Client: Which surface of the target, a CHCH domain-containing protein from Protostomia, does this antibody Fv cover?

Target: MASPSHHNRTTKSMEDDDEDELDRVELMLKRAGCLELHYKVQECMAEHNDWRKCQQALKDFKECFNVAKKEDTQ

Starting Fv: VH: QVQLQQPGADLVRPGVSVKLSCKASGYTSEFPLMNWVKQRPGQGLEWIGMIFDSRDVTRLSQKFKDKATLTVDKSSSTAYMQLSSPTSEDSAVYYCARSDLFLRPFDYWGQGTLVTVSA VL: DIVLTQSPASLTVSLGQRATISCRASKSRNGIYRYLLEWYQQKPGQPPKLLIYRASTLHSGIPARFSGSGSRTDFTLTINPVEADDVATYYCQQDGSSPVTFGGGTKLEIK

Predicted structure:
Amino acid sequence: MASPSHHNRTTKSMEDDDEDELDRVELMLKRAGCLELHYKVQECMAEHNDWRKCQQALKDFKECFNVAKKEDTQ
Amino acid sequence: QVQLQQPGADLVRPGVSVKLSCKASGYTSEFPLMNWVKQRPGQGLEWIGMIFDSRDVTRLSQKFKDKATLTVDKSSSTAYMQLSSPTSEDSAVYYCARSDLFLRPFDYWGQGTLVTVSA
Amino acid sequence: DIVLTQSPASLTVSLGQRATISCRASKSRNGIYRYLLEWYQQKPGQPPKLLIYRASTLHSGIPARFSGSGSRTDFTLTINPVEADDVATYYCQQDGSSPVTFGGGTKLEIK
Repeated sequence: MASPSHHNRTTKSMEDDDEDELDRVELMLKRAGCLELHYKVQECMAEHNDWRKCQQALKDFKECFNVAKKEDTQ
Repeated sequence: QVQLQQPGADLVRPGVSVKLSCKASGYTSEFPLMNWVKQRPGQGLEWIGMIFDSRDVTRLSQKFKDKATLTVDKSSSTAYMQLSSPTSEDSAVYYCARSDLFLRPFDYWGQGTLVTVSA
Repeated sequence: DIVLTQSPASLTVSLGQRATISCRASKSRNGIYRYLLEWYQQKPGQPPKLLIYRASTLHSGIPARFSGSGSRTDFTLTINPVEADDVATYYCQQDGSSPVTFGGGTKLEIK
């Protein structure tokens, strides 16, 4: 899976790095260091379609996200 | 039971800003997103934007960047969309719709507010 | 923007027959975006109602006669058998790339 392939440039100037086409939510998560954990939750949900089976992935994301609070500048 | 309550109608004069409300109650996901969708009579659905109310991060369609402002009052679980400088092109039904950070389907919708902009 | 093109714009079928509605995306999607193609049903005066998410997952409470399939740029909603309650307009949606976009809709009628 090619994580960097998330695409659309309809909003002005997302803060680019090599992950062109990340949206503002994904950019916020990347700056917080939690983007990969976000993707792991989504991939688990795609496989199982049951968030109860994805509790560890969700817990890992929550721990990252809560440490990184207020990182966005919206 | 998840419910999104919107006023049924709002009559607006051109140029007078209007603030539409969407009150959420019942179960919600831990990372909710509130979306706003426009539908002109007899026409399709147009996404305006969304707000991630845990962090006040917003994303707006470029078409609505200078037209719509999204906010949330977490104490009352109420999301707002303000339309600035309304014209007849803004006459439509405006829906709020719930999604979340991970699944992202719009699984709960308000009943919509019919905005009519008249002279 | 990803343009979603639905076809046909309108469809008339007999009760008990199969209805097939197509949605084509102007760009292929991969990665997390493969999760984010949805189908909605909308009846006059009502908000849209979620039928299928992630291209093929049936939403809770939706009858099994609705199904979704497809990948990359080509997606299909199938209703089989069509019942009277299915008279509505159907929309596809993507939200894997900003902005979220909808297809133009397909109006289903019964002859």

Consultant: Mostly helices, plus nearby loops. All structures and outcomes here are computed, not measured. Numbering is sequential along each chain; H: and L: mark heavy and light, and target residues are unprefixed. The baseline, our best design so far, starts without a reliable pose, so its contacts are unknown.

Client: Do glutamine in place of L:Tyr53 and leucine in place of L:Arg54 tighten or loosen the modelled complex?

Consultant: Neither appreciably. The pose stays uncertain.

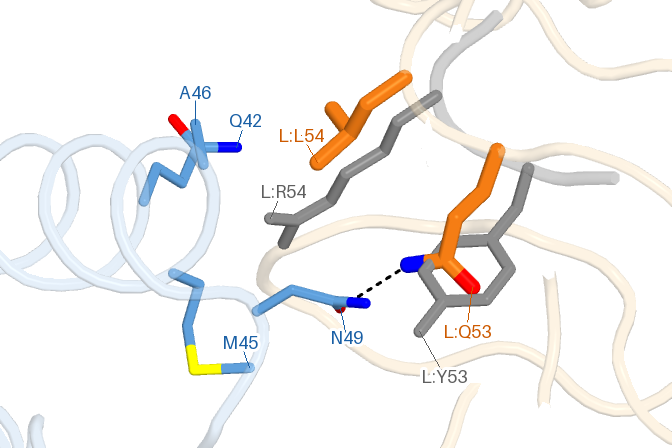
Positions L:53 and L:54 mutated near Met45, Ala46 and Asn49, with old side chains gray, new ones orange and the target blue. The close-ups each come from a single predicted structure, whose polar contacts are dashed; the discussion ignores those that don't recur across predictions.

Client: How would you tag isoleucine in place of H:Phe52, asparagine in place of L:Ile32 and methionine in place of L:Ser97?

Consultant: A predicted tie, still without dependable contacts.

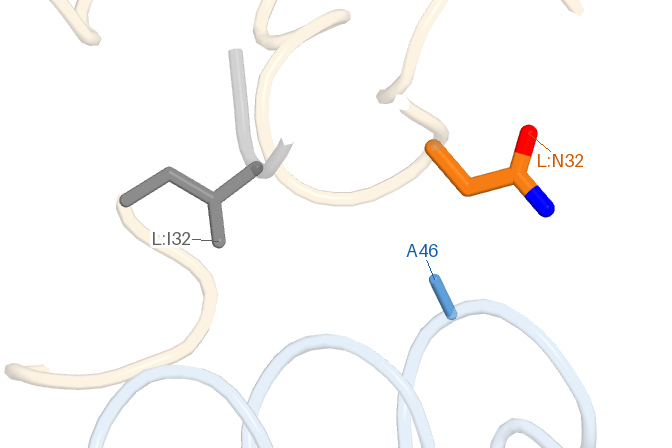
Asparagine in place of L:Ile32, near Ala46.

Client: Does arginine in place of both L:Gly31 and L:Ile32, with isoleucine in place of L:Arg34 and aspartate in place of L:Tyr35, compromise binding?

Consultant: No, predicted binding improves, making this the baseline. A pose emerges, with L:Arg32 against Met14 and L:Ile34 against Gln42 and Ala46. Credit belongs to the group.

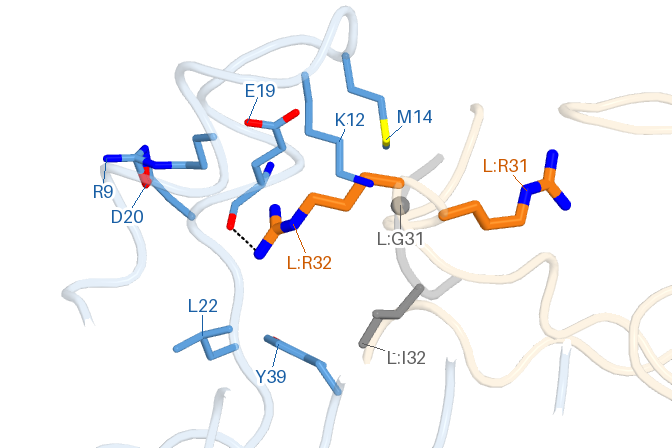
Arginines in place of L:Gly31 and L:Ile32, near Met14 and Tyr39.

Client: H:Arg55 contacts Met28, Phe65 and Asp72, H:Arg59 grazes Asp23 and Arg24, and L:Arg32 meets Met14. Are phenylalanine, tyrosine and threonine in their respective places beneficial?

Consultant: No, they are predicted to be detrimental. The pose becomes unreliable, perhaps because an acidic target favors the lost positive charges.

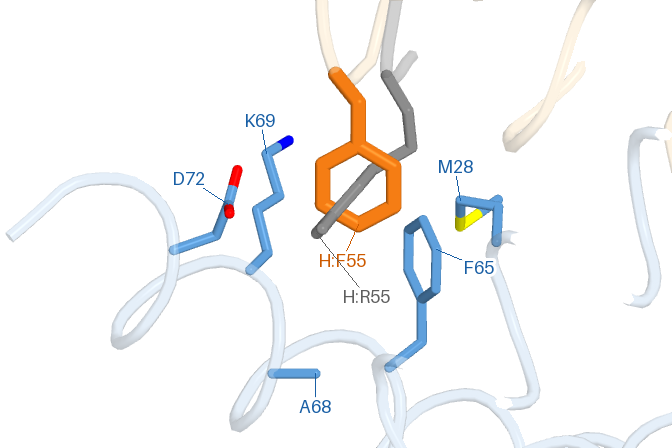
Phenylalanine in place of H:Arg55, near Met28, Phe65 and Asp72.

Client: H:Phe102 nestles among His38, Val41, Gln42, Leu58 and Phe61. What is the verdict on leucine there, with alanine in place of noncontacting L:Tyr33 and aspartate in place of L:Ser97, beside Glu21?

Consultant: Looser, computationally, with no trustworthy pose. Leucine may underfill the pocket, and aspartate may repel Glu21.

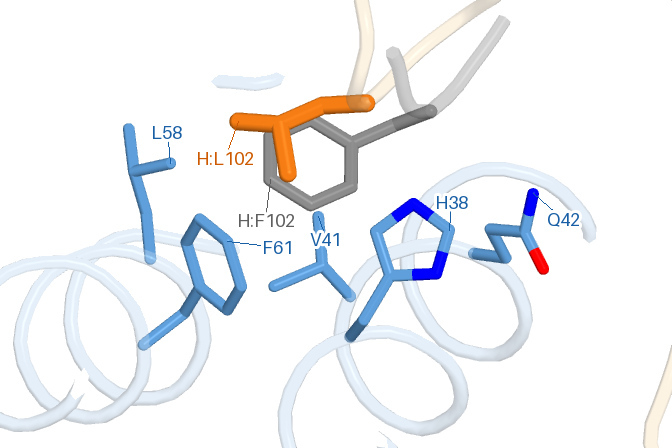
Leucine in place of H:Phe102, near His38, Val41 and Phe61.

Client: H:Thr58 brushes Arg24, H:Arg104 pairs with Asp23, L:Arg32 meets Met14 and L:Thr57 skims Asn49. Do glycine, proline, glycine and isoleucine, respectively, match the baseline?

Consultant: They fall short in the model, leaving the pose uncertain. Lost charge or altered loop shapes could be responsible.

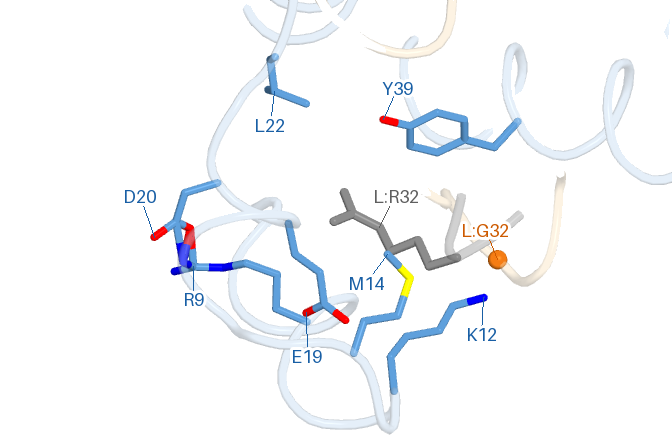
Glycine in place of L:Ile32's successor, L:Arg32, near Met14 and Tyr39.

Client: Do tryptophan in place of L:Leu36 and valine in place of L:Gly96, neither previously in steady contact, tighten or loosen things?

Consultant: They tighten the modelled complex and are kept. The larger ring reaches Gln42, which L:Ile34 releases, while valine grazes Glu21 and Glu26. Filling empty space probably helps.

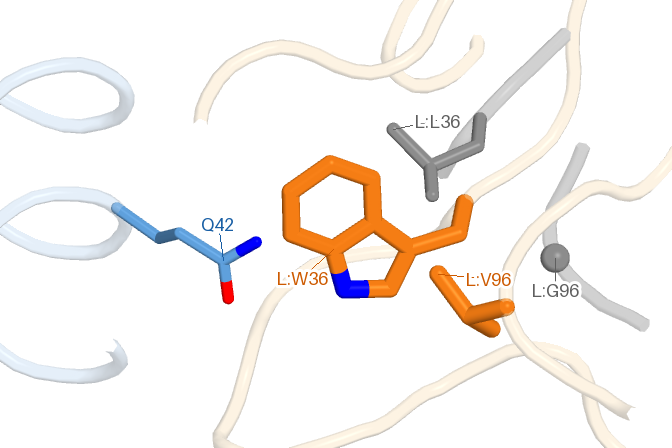
Tryptophan and valine in place of L:Leu36 and L:Gly96, with Gln42.

Client: H:Phe31 lies against Phe61, Lys62 and Phe65. How do you tag tyrosine there, plus leucine in place of pocket-filling H:Phe102?

Consultant: Far worse, by prediction. The pose shifts. Tyrosine keeps its neighbors and hydrogen-bonds to Asn66, but leucine retains only Phe61, suggesting the pocket needs a larger side chain.

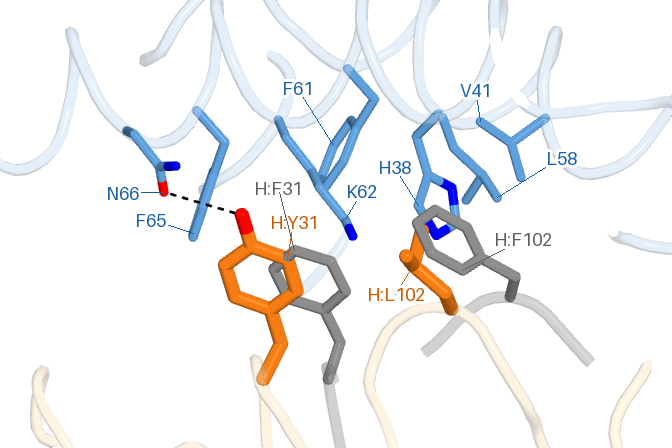
Tyrosine and leucine in place of H:Phe31 and H:Phe102, near Phe61 and Phe65.

Client: H:Arg59 now salt-bridges Asp23, and L:Arg32 bridges Glu36 and Glu43; L:Arg29 grazes Asp17 and Glu21, and L:Thr57 Asn49. Do histidine, tryptophan, lysine and tyrosine, respectively, compromise binding?

Consultant: Yes, severely in the model, with no dependable pose. Losing those salt bridges is a plausible cause.

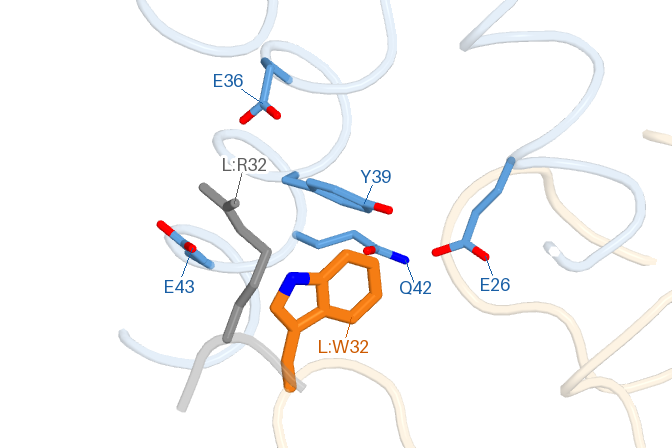
Tryptophan in place of L:Arg32, near Glu36, Tyr39 and Glu43.

Client: L:Trp36 rests on Gln42, L:Thr57 skims Asn49 and L:Ser97 hydrogen-bonds to Glu21. Are leucine, aspartate and arginine in their respective places beneficial?

Consultant: No, the predicted harm is large. Arginine finds the Asp18 backbone, while the others make no steady contact. Giving up the Gln42 and Glu21 contacts probably hurts.

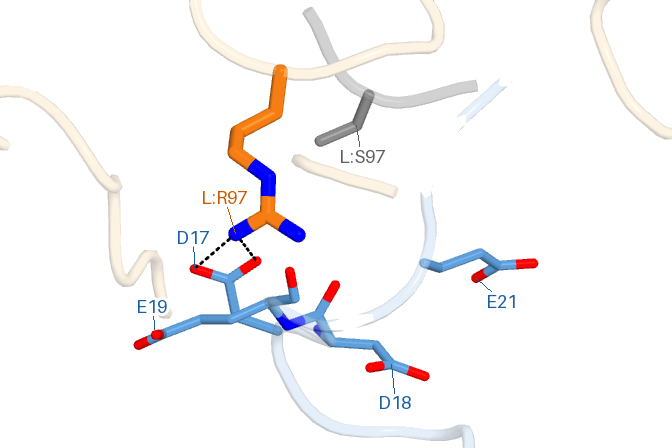
Arginine in place of L:Ser97, near Asp18 and Glu21.

Client: H:Glu30 pairs with Lys62, and L:Tyr33 grazes Thr10. Your verdict on glutamine and leucine there, respectively, with leucine in place of pocket residue H:Phe102 and lysine in place of glutamate-bridging L:Arg32?

Consultant: Much looser, as modelled. The pose moves, glutamine only leans on Lys62, lysine switches to Asp23 and Glu26, and L:Leu33 meets Glu43. H:Leu102 holds just Trp51 and Phe61, again suggesting poor filling, though it never appears alone.

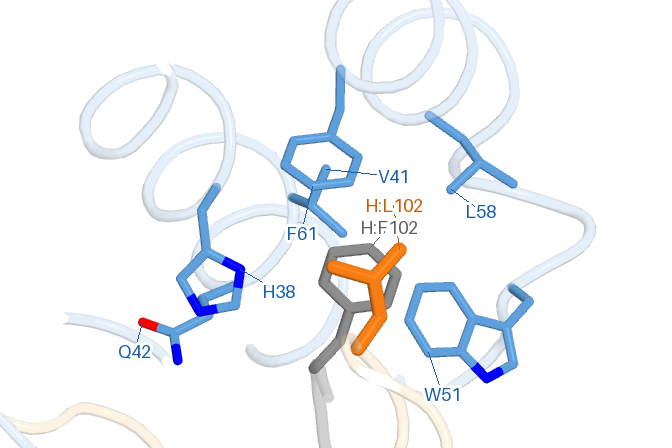
Leucine in place of H:Phe102, near Trp51 and Phe61.

Client: H:Phe52 touches Val25, Met28 and Phe65, and H:Ser54 brushes Phe65 and Lys69. Do tyrosine and threonine, respectively, match the baseline?

Consultant: Predicted binding falls short. Tyrosine loses Val25, and threonine makes no steady contact. This greasy patch may dislike the hydroxyl or the extra bulk.

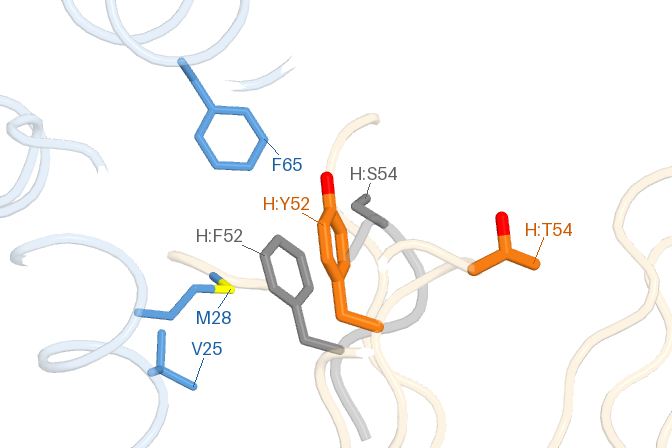
Tyrosine and threonine in place of H:Phe52 and H:Ser54, near Val25, Met28 and Phe65.

Client: H:Arg55 contacts Met28, Phe65 and Lys69 and salt-bridges Asp72. Does isoleucine there, with histidine and tyrosine in place of noncontacting H:Tyr27 and H:Pro105, tighten or loosen the complex?

Consultant: The modelled complex tightens, and all three stay. Isoleucine keeps Phe65 and Lys69 without the salt bridge; the others remain out of contact. Contacts alone don't explain the gain.

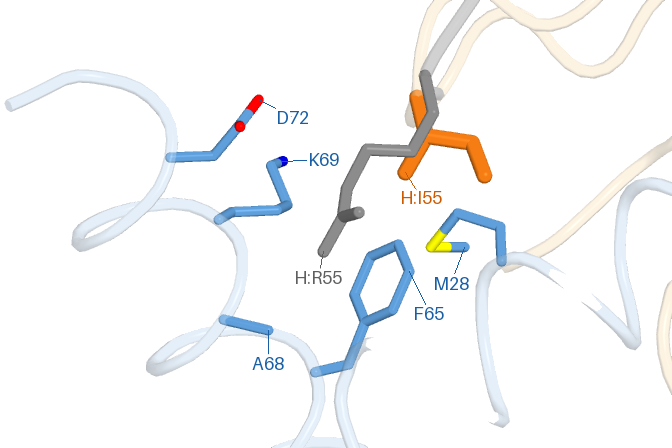
Isoleucine in place of H:Arg55, near Phe65, Lys69 and Asp72.

Client: How do you tag valine in place of noncontacting H:Thr58, plus lysine in place of H:Arg104, which bridges Asp23 and Glu26?

Consultant: Better, by prediction, so both carry forward. Lysine merely grazes those acids and Gln42, but valine's backbone hydrogen-bonds to Arg24, and H:Val57 settles against Arg24 too. Better loop seating may offset the lost bridges.

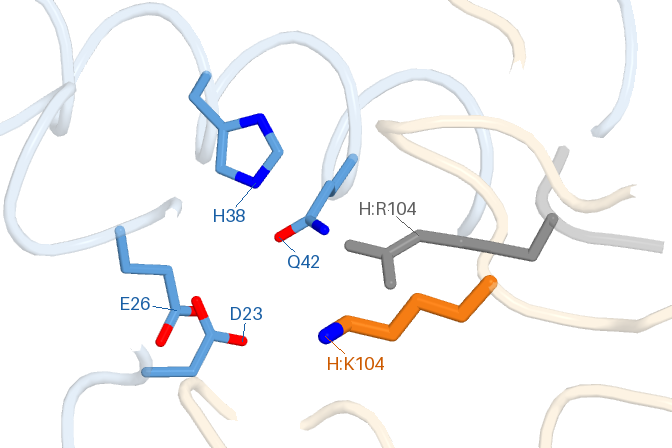
Lysine in place of H:Arg104, near Asp23 and Glu26.

Client: H:Val58 bonds to Arg24, L:Arg31 pairs with Glu26 and L:Thr57 skims Asn49. Do glutamine, valine and leucine, respectively, compromise binding?

Consultant: Yes, in the model, and the pose shifts. Glutamine keeps the backbone bond and leucine makes no steady contact. Valine trades the Glu26 salt bridge for Tyr39, possibly the main cost.

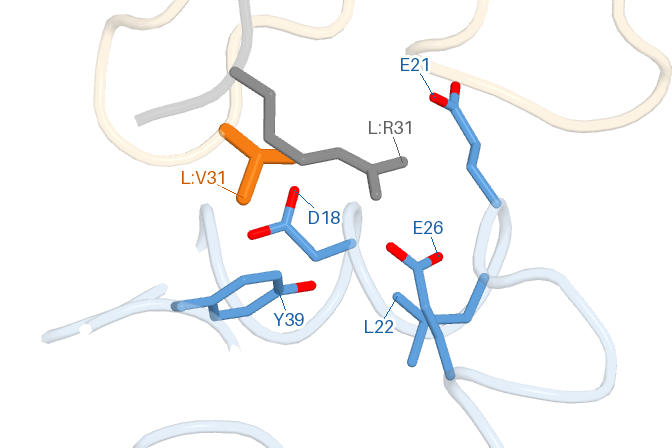
Valine in place of L:Arg31, near Glu26 and Tyr39.

Client: H:Val57 touches Arg24 and Val25, and L:Lys27 pairs with Glu21. Are isoleucine and arginine in their respective places beneficial?

Consultant: No, the predicted effect is negligible, so the baseline stands. Isoleucine keeps both neighbors, while arginine only brushes Glu21, suggesting that bridge is dispensable.

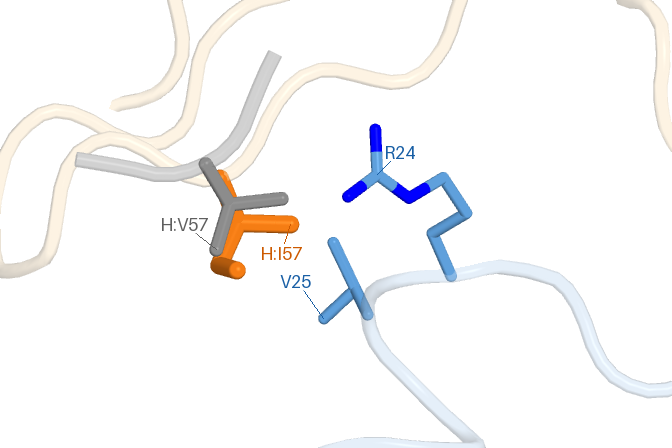
Isoleucine in place of H:Val57, near Arg24 and Val25.

Client: H:Arg59 bridges Asp23, H:Leu101 touches His38 and Phe61, L:Asn30 meets Asp16, and L:Ile34 contacts Glu43 and Ala46. Your verdict on histidine, asparagine, tyrosine and arginine, respectively?

Consultant: Far looser, computationally, in a shifted pose. Histidine stays by Asp23 without the bridge, asparagine moves to Met45, tyrosine loses contact and arginine keeps only Ala46. Polar replacements probably suit the hydrophobic contacts poorly.

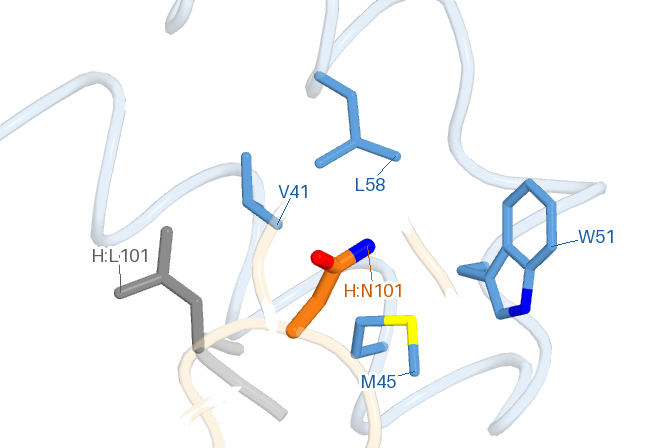
Asparagine in place of H:Leu101, near Val41, Met45 and Trp51.

Client: L:Ser28 grazes Asp16, and L:Trp36 rests on Gln42. Do alanine and tyrosine, respectively, match the baseline?

Consultant: Predicted binding is about retained, and the baseline stays. Alanine loses contact, but tyrosine still reaches Gln42, so either ring seems adequate.

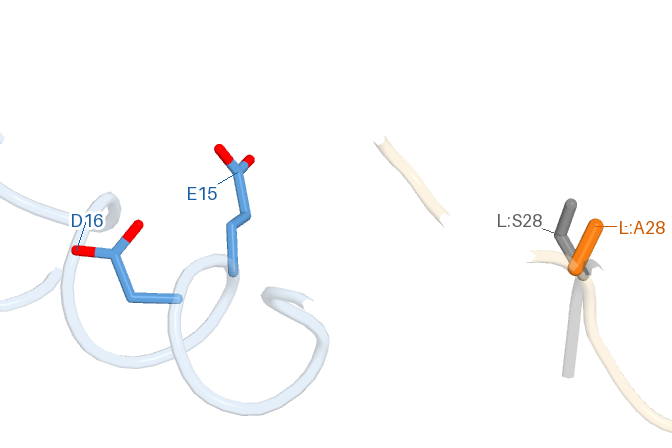
Alanine in place of L:Ser28, near Glu15 and Asp16.

Client: Which design comes out best?

Consultant: The mutant that introduces H:Val58 and H:Lys104, predicted to bind far better than the start: VH: QVQLQQPGADLVRPGVSVKLSCKASGHTSEFPLMNWVKQRPGQGLEWIGMIFDSIDVVRLSQKFKDKATLTVDKSSSTAYMQLSSPTSEDSAVYYCARSDLFLKYFDYWGQGTLVTVSA VL: DIVLTQSPASLTVSLGQRATISCRASKSRNRRYIDWLEWYQQKPGQPPKLLIYRASTLHSGIPARFSGSGSRTDFTLTINPVEADDVATYYCQQDVSSPVTFGGGTKLEIK

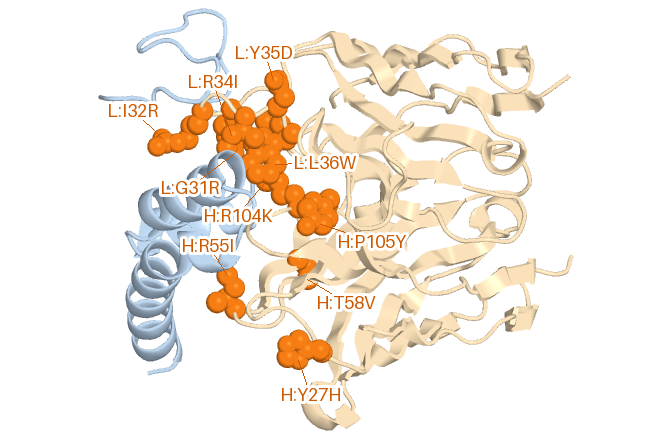
The final complex, target pale blue and binder pale orange, with mutated side chains as orange spheres.

Client: What does this target want?

Consultant: The predictions favor a hydrophobic center edged with complementary charges. H:Phe102 fills the pocket around Val41, Trp51 and Phe61, flanked by H:Leu101 and H:Leu103. H:Phe31, H:Phe52, H:Ile55 and H:Val57 cover the patch spanning Val25, Met28 and Phe65, and an aromatic at L:36 reaches Gln42.

Around the edge, they favor arginines at H:59, L:31 and L:32 facing Asp23, Glu26, Glu36 and Glu43, with H:Glu30 opposite Lys62 and L:Ser97 bonding to Glu21. They disfavor shrinking H:Phe102, making the center more polar or replacing those arginines. Since mutations always come in groups, each individual preference remains an inference.